Interviewer: What surface of the target does this nanobody cover?

Designer: It lies across several strands, a neighbouring loop and a short helical turn of BamC, an outer membrane protein assembly factor from Immundisolibacter cernigliae. All structures and outcomes here are predicted by a model, not measured.

Interviewer: We number sequentially along each chain, without an antibody scheme.

The target is: MVPEDFARAWRSVGKALEAAEMKVDDRDRSRGLYFVDYKHRKPRGRIARTLMFWGDDESTQKERFLVLLQSAGEQTNVLVFDEKEKLVTAPVAEDILRKIQQNLD

The starting nanobody is: QVQLQESGGGLVQAGGSLRLSCTASGRTFNLYIMGWFRQAPGKDREFVAAIEPVGSSTDNAGSVKGRFTISRDNAKNTVYLQMNSLKPEDTAVYYCAATQTLRYRDRDEYDYWGQGTQVTVSS

Structure prediction before any mutation:
């Protein structure tokens, strides 16, 4: 929840995404969406770890996410959806939201 | 697990109004897009309206735009459909549904459904 109306939150979140070094590759203000590419680390799958032997047990994944801003009166809610337009409840969504919050101001 | 229960259906004269309610059980109601669908006899279930998890962002089918208003009260885990200027063609069973996808107009994308409430509009 961002303590600003939609118009202000749109600008603040846009700046925060850039400050957090998330690549904004498209935006749709009428839908309240920022389209972002986000690099994040996650453990390799069981098969991939076996094939890598003693290499990295993490990989950097670049995934596309949709950051949705929803007007809530004088506040604005922020949600993260995946490329298939499904709500993300995995830790990566919390990571994205935390980085946005840390770069608001 | 989310369970949905509609209420507020009934018989109403053309030009009248009705307010449907749908109460959800379970946690995380505020993470769902809520929708209303309707099914007239002999027809497929069709999209009526949807509301995003928080706030006032809504979408209505063209046939009900300007007449129906969807709203929600997350404190009560309830979604509403205010139906004004009712017409005989609005006669249907109305279903409440919940999804976590932005493809909320597609009935096949909804995870949970209520049992439906009958609305009958007499001429």
């Amino acid at each position: 929840m961002v303590p600003e109306d939609f118009a202000r939150a749109w600008r603040s979140v846009g700046k925060a995404l850039e400050a957090a070094e998330m690549k904004v590759d498209d935006r749709d203000r009428s839908r309240g969406l920022y389209f972002v590419d986000y690099k994040h680390r996650k453990p390799r799958g069981r098969i991939a770890r076996t094939l890598m032997f003693w290499g990295d047990d993490e990989s950097t994944q670049k995934e596309r996410f949709l950051v949705l801003l929803q007007s809530a009166g004088e506040q604005t809610n922020v949600l993260v959806f995946d490329e298939k337009e499904k709500l993300v409840t995995a830790p990566v969504a919390e990571d994205i939201l935390r980085k946005i919050q840390q770069n608001l101001d | 697990q989310v369970q949905l229960q509609e209420s507020g259906g009934g018989l109403v004269q053309a030009g009248g109004s009705l307010r449907l309610s749908c109460t959800a059980s379970g946690r995380t109601f505020n993470l769902y897009i809520m929708g209303w669908f309707r099914q007239a006899p002999g027809k497929d279930r069709e999209f009526v309206a949807a509301i995003e998890p928080v706030g006032s962002s809504t979408d209505n089918a063209g046939s009900v735009k300007g007449r129906f208003t969807i709203s929600r009260d997350n404190a009560k885990n309830t979604v509403y459909l205010q139906m004004n200027s009712l017409k005989p063609e609005d006669t249907a069973v109305y279903y409440c549904a919940a999804t976590q996808t932005l493809r909320y107009r597609d009935r096949d994308e909804y995870d949970y459904w209520g049992q439906g409430t009958q609305v009958t509009v007499s001429s």

What does S57R do in CDR2?

Designer: Predicted affinity rises sharply. Ser57 has no steady contact, whereas arginine packs against the target's Arg31 and hydrogen-bonds to the backbone of Ser30, Arg31 and Leu69. Its long reach and multiple donors probably suit those carbonyls. The binder's Arg103 also gains packing against target Glu85. This becomes the current lead.

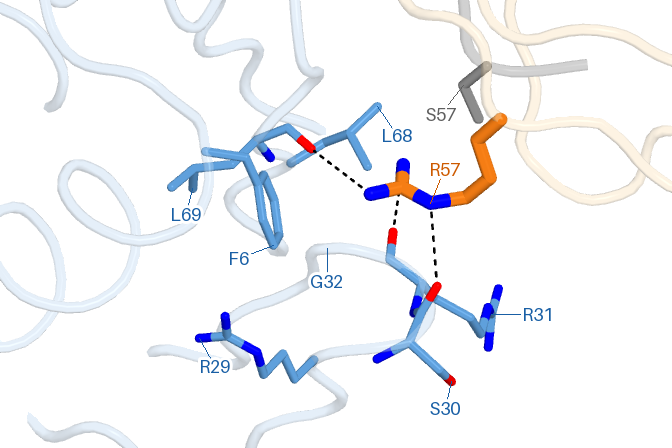
S57R near target Ser30, Arg31 and Leu69, with the old side chain gray, the new one orange and target residues blue. The close-ups each come from a single predicted structure, whose polar contacts are dashed; only those that persist from model to model count as bonds in the text.

Interviewer: And R103P, in CDR3?

Designer: It is predicted to be very harmful. Arg103 hydrogen-bonds to the target's Lys84 backbone and packs against Glu85; with proline, no reliable pose emerges. Proline cannot donate that bond and may distort the loop.

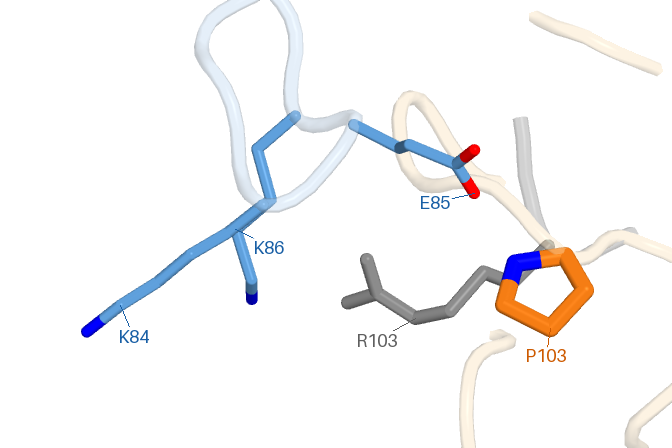
R103P laid onto the earlier pose, beside target Lys84, Glu85 and Lys86.

Interviewer: How does R57Y fare?

Designer: It is predicted to bind far more weakly, and the model cannot place it confidently. Tyrosine's single hydroxyl presumably cannot replace arginine's three backbone links.

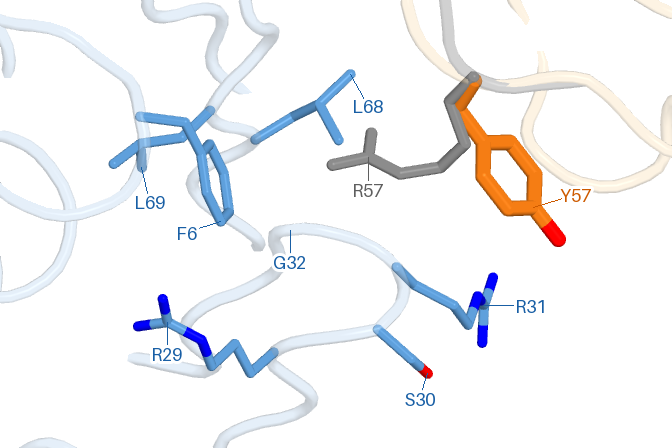
R57Y laid onto the earlier pose, near target Ser30, Arg31 and Leu69.

Interviewer: What about L31W, in CDR1?

Designer: Predicted affinity falls. Tryptophan keeps leucine's contact with target Leu87 and also reaches Leu79, but the binder's Arg103 loses its packing against Glu85. Extra hydrophobic contact does not pay here, perhaps because the ring disturbs the fit.

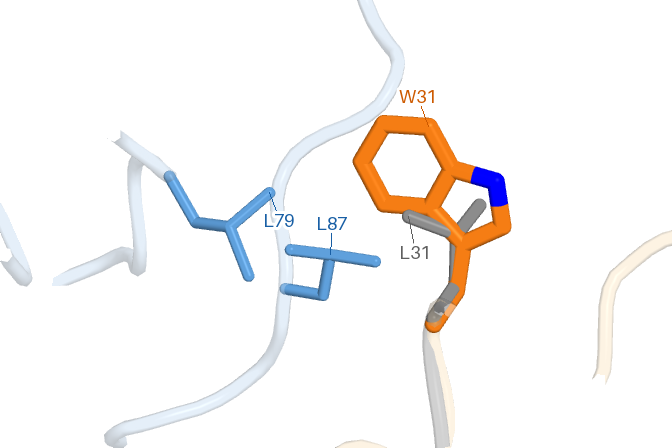
L31W beside target Leu79 and Leu87.

Interviewer: What happens with R57L?

Designer: It is far inferior by the score, with an uncertain pose. Leucine can pack, but its side chain offers the target's backbone no hydrogen bonds.

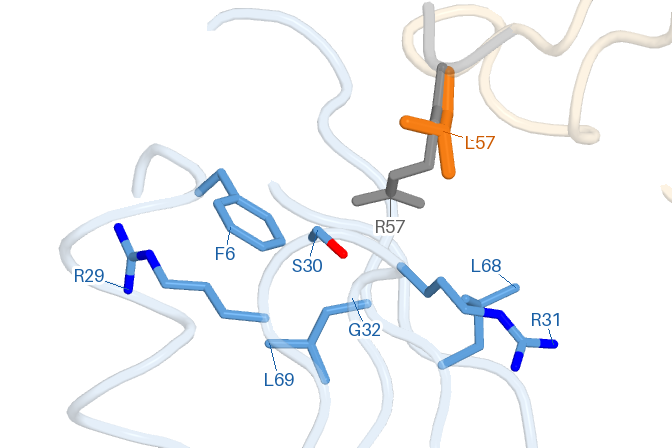
R57L laid onto the earlier pose, near target Ser30, Arg31 and Leu69.

Interviewer: And E52K, in CDR2?

Designer: That is predicted to destabilize the complex severely. In the current lead, Glu52 rests against target Gln70; lysine yields no dependable pose. A positive charge may sit poorly near the target's Arg31.

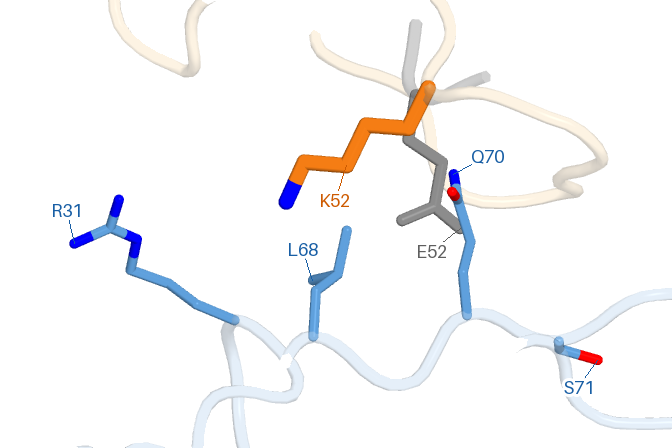
E52K with target Arg31, Leu68, Gln70 and Ser71.

Interviewer: What does R57H give?

Designer: A steep fall in predicted affinity. Histidine holds no steady target contact, and the binder's Arg103 stops packing against Glu85. Though polar, histidine is probably too short to reach arginine's partners.

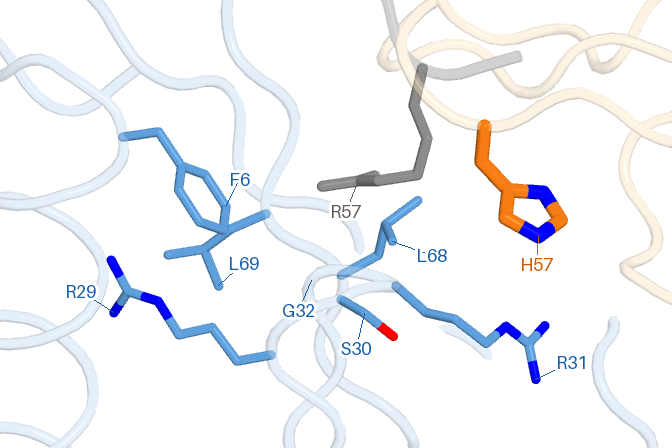
R57H near target Ser30, Arg31 and Leu69.

Interviewer: How about T101W, in CDR3?

Designer: It is predicted to be harmful. Tryptophan adds target Glu85 to threonine's contact with Lys86, and the pose shifts. The binder's Leu31 gains Thr89, and its Ile33 and Pro53 gain Leu87. But its Val54 leaves Gln70 and Asn77, and Arg57 loses the Ser30 bond. The bulk seems to cost CDR2 its grip.

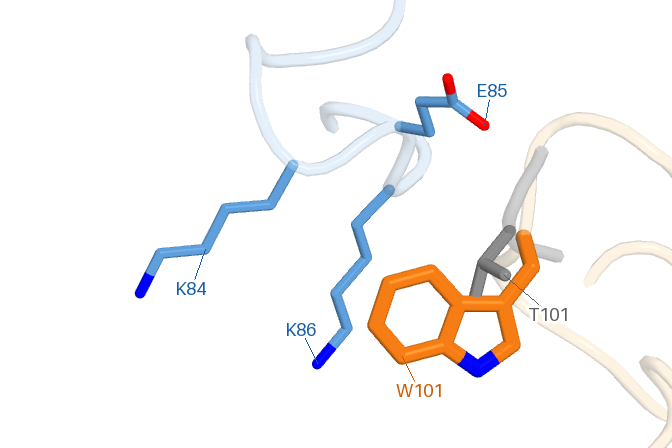
T101W beside target Lys84, Glu85 and Lys86.

Interviewer: And R103M?

Designer: The model predicts much weaker binding. Methionine still packs against target Glu85 but loses the hydrogen bond to Lys84's backbone. This suggests arginine's charged, hydrogen-bonding tip matters beyond its length.

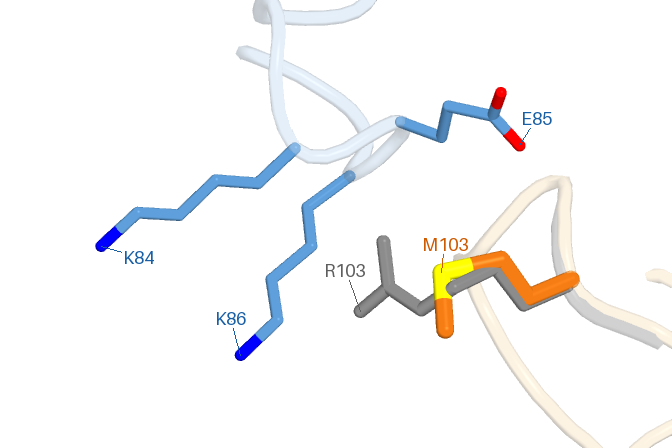
R103M beside target Lys84, Glu85 and Lys86.

Interviewer: Where does E52M leave us?

Designer: Predicted affinity falls. Methionine still touches target Gln70, and the binder's Arg57 now does too. However, Arg57 loses its Leu69 bond, while the binder's Val54 and Gln100 stop packing against Gln70 and Leu87, respectively. Glutamate may help position its neighbours.

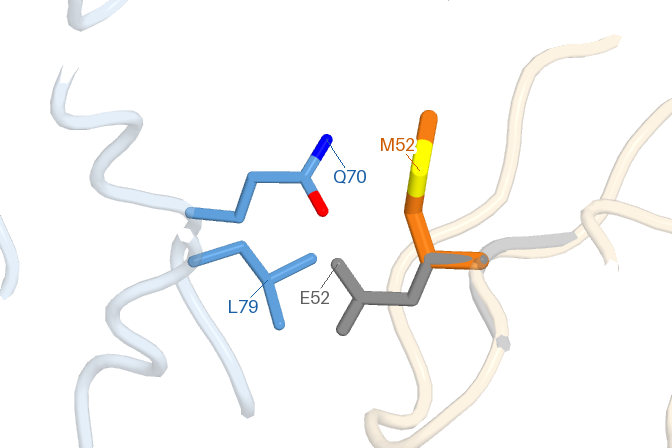
E52M near target Gln70 and Leu79, with the old binder laid onto the new pose.

Interviewer: What about Q100N, in CDR3?

Designer: It is inferior by the score. The backbone-to-backbone bond with target Leu87 survives, but packing moves from Leu87 to Lys86, and the binder's Arg103 loses its Glu85 contact. Asparagine, one carbon shorter, may cover the leucine less well.

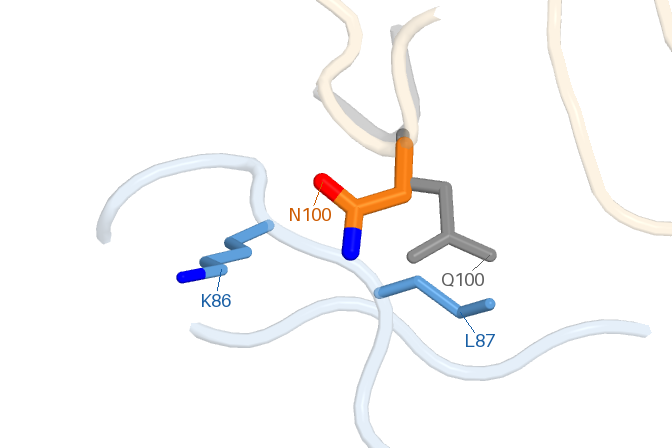
Q100N beside target Lys86 and Leu87.

Interviewer: And E52Y together with L102Q?

Designer: The pair is predicted to be very harmful, leaving no trustworthy pose. Besides replacing Glu52 at target Gln70, it removes CDR3's Leu102, which packs against target Leu33, Phe81 and Glu85 and bonds backbone to backbone with Glu85. Polar glutamine may suit that largely hydrophobic patch poorly, but neither mutation is isolated.

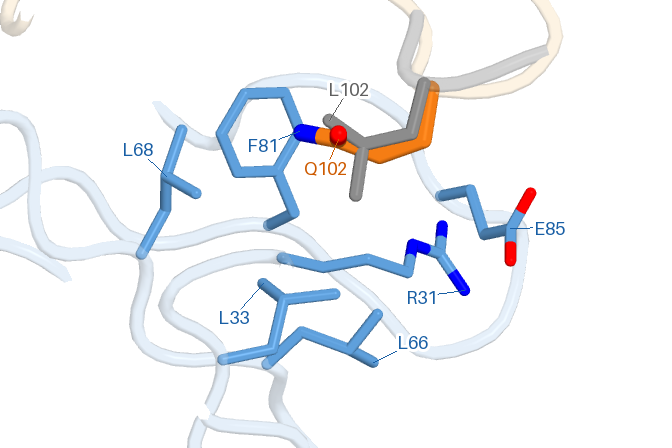
L102Q laid onto the earlier pose, near target Leu33, Phe81 and Glu85.

Interviewer: What of L31G with E52P?

Designer: Predicted affinity drops sharply, and the binder's placement is unclear. Glycine removes the side chain touching target Leu87, while proline could strain CDR2 beside Gln70. Either or both may be responsible.

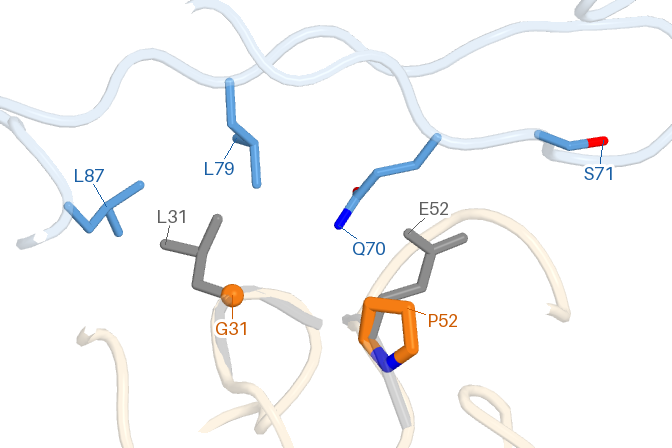
E52P and L31G laid onto the earlier pose, near target Gln70, Ser71, Leu79 and Leu87.

Interviewer: How does E52V do?

Designer: It is predicted to bind much more weakly, without a settled pose. Glutamate's modest packing against target Gln70 hardly explains that. Its charge may matter, since every replacement tried lacks it.

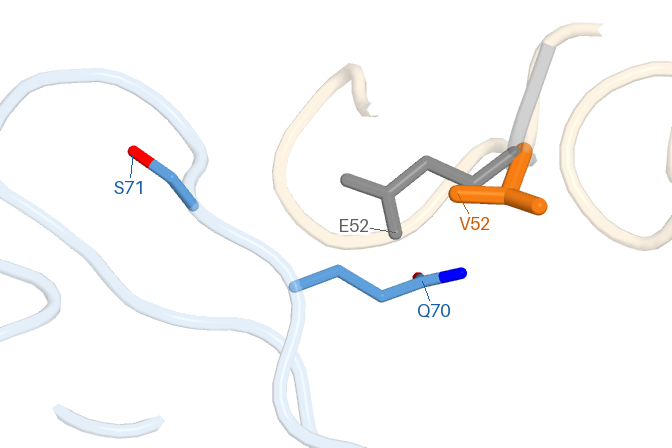
E52V laid onto the earlier pose, beside target Gln70 and Ser71.

Interviewer: And R57I?

Designer: It is predicted to destabilize the complex greatly, and no convincing pose appears. Like leucine, isoleucine has no side-chain donors for the target's backbone. The current lead still carries only S57R.

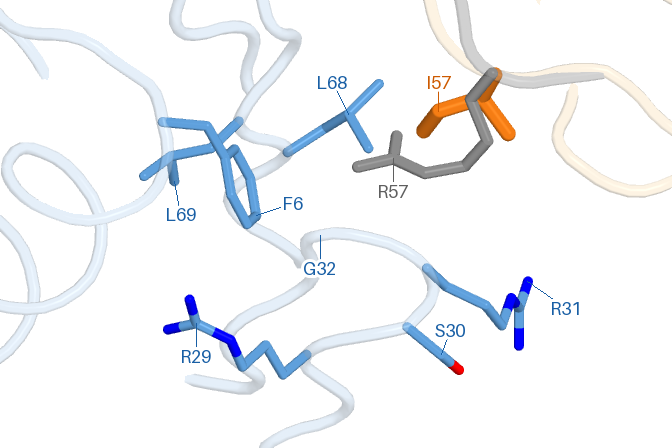
R57I laid onto the earlier pose, near target Ser30, Arg31 and Leu69.

Interviewer: What does V54S do in CDR2?

Designer: It is predicted to bind more tightly. Valine only packs against target Gln70 and Asn77. Serine gives up Asn77 but hydrogen-bonds to Gln70 through both backbone and side chain, and to Ser71's backbone. The binder's Ser56 also bonds to that backbone, although Arg57 loses its Ser30 bond. A small hydroxyl seems to suit this polar strand, and V54S joins the current lead.

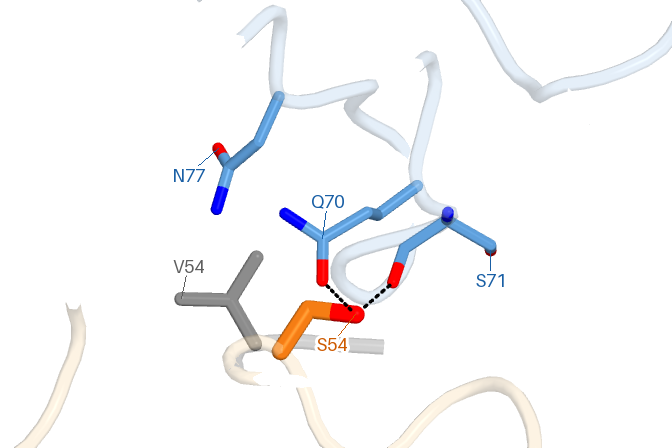
V54S beside target Gln70, Ser71 and Asn77.

Interviewer: And T101S with Y104S, in CDR3?

Designer: Together they are predicted to be helpful, and both are kept. Ser101 packs against target Lys86 as threonine does, and position 104 has no steady contact either way. The binder's Glu109 gains a salt bridge with Lys86, while its Ser56 loses the Ser71 bond. Smaller side chains may let the loop settle, but this trial cannot credit either mutation alone.

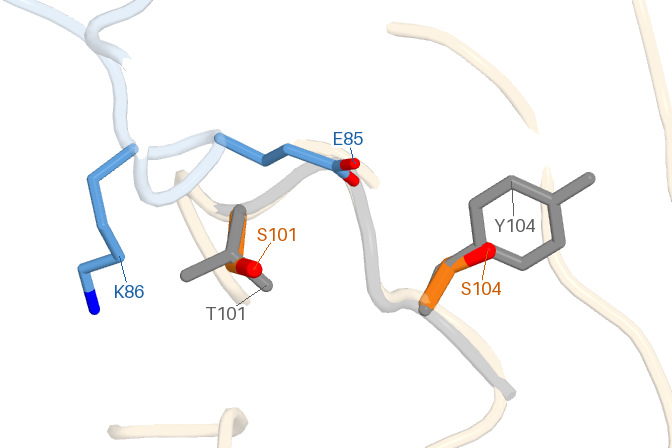
T101S and Y104S with target Glu85 and Lys86.

Interviewer: Which design is best overall?

Designer: The one carrying V54S, S57R, T101S and Y104S. It is far superior to the start by the score, with a confidently modelled interface.

Its sequence is: QVQLQESGGGLVQAGGSLRLSCTASGRTFNLYIMGWFRQAPGKDREFVAAIEPSGSRTDNAGSVKGRFTISRDNAKNTVYLQMNSLKPEDTAVYYCAATQSLRSRDRDEYDYWGQGTQVTVSS

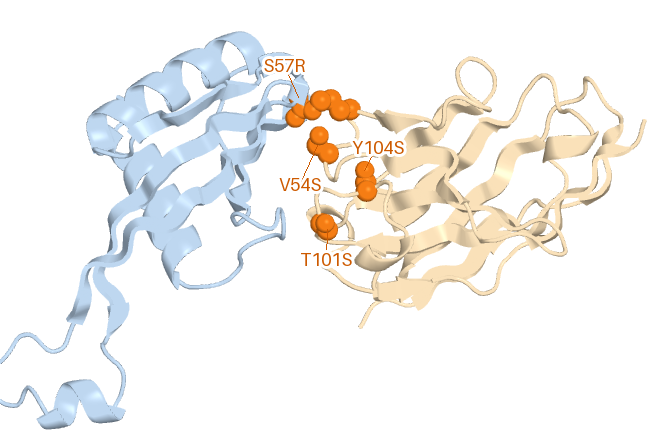
The final complex, with the target pale blue, the binder pale orange and side chains differing from the start as orange spheres.

Interviewer: So what does this target want from a binder?

Designer: In CDR2, the predictions favor hydrogen bonding: Arg57 reaching the backbone of target Arg31 and Leu69, and a small Ser54 engaging Gln70 and Ser71. They also favor keeping Glu52, though its role is unclear.

In CDR3, they favor Gln100 and Leu102, whose backbones pair with target Leu87 and Glu85 while their side chains cover Leu87 and Phe81. CDR1's Leu31 also rests on Leu87. The binder's Arg103 and Glu109 supply complementary charges, ending in salt bridges with Glu85 and Lys86, and serines at 101 and 104 are favored as a pair.

The predictions argue against replacing Arg57, Arg103 or Glu52, shortening Gln100, or putting tryptophan at binder positions 31 or 101, where added contacts come with losses elsewhere.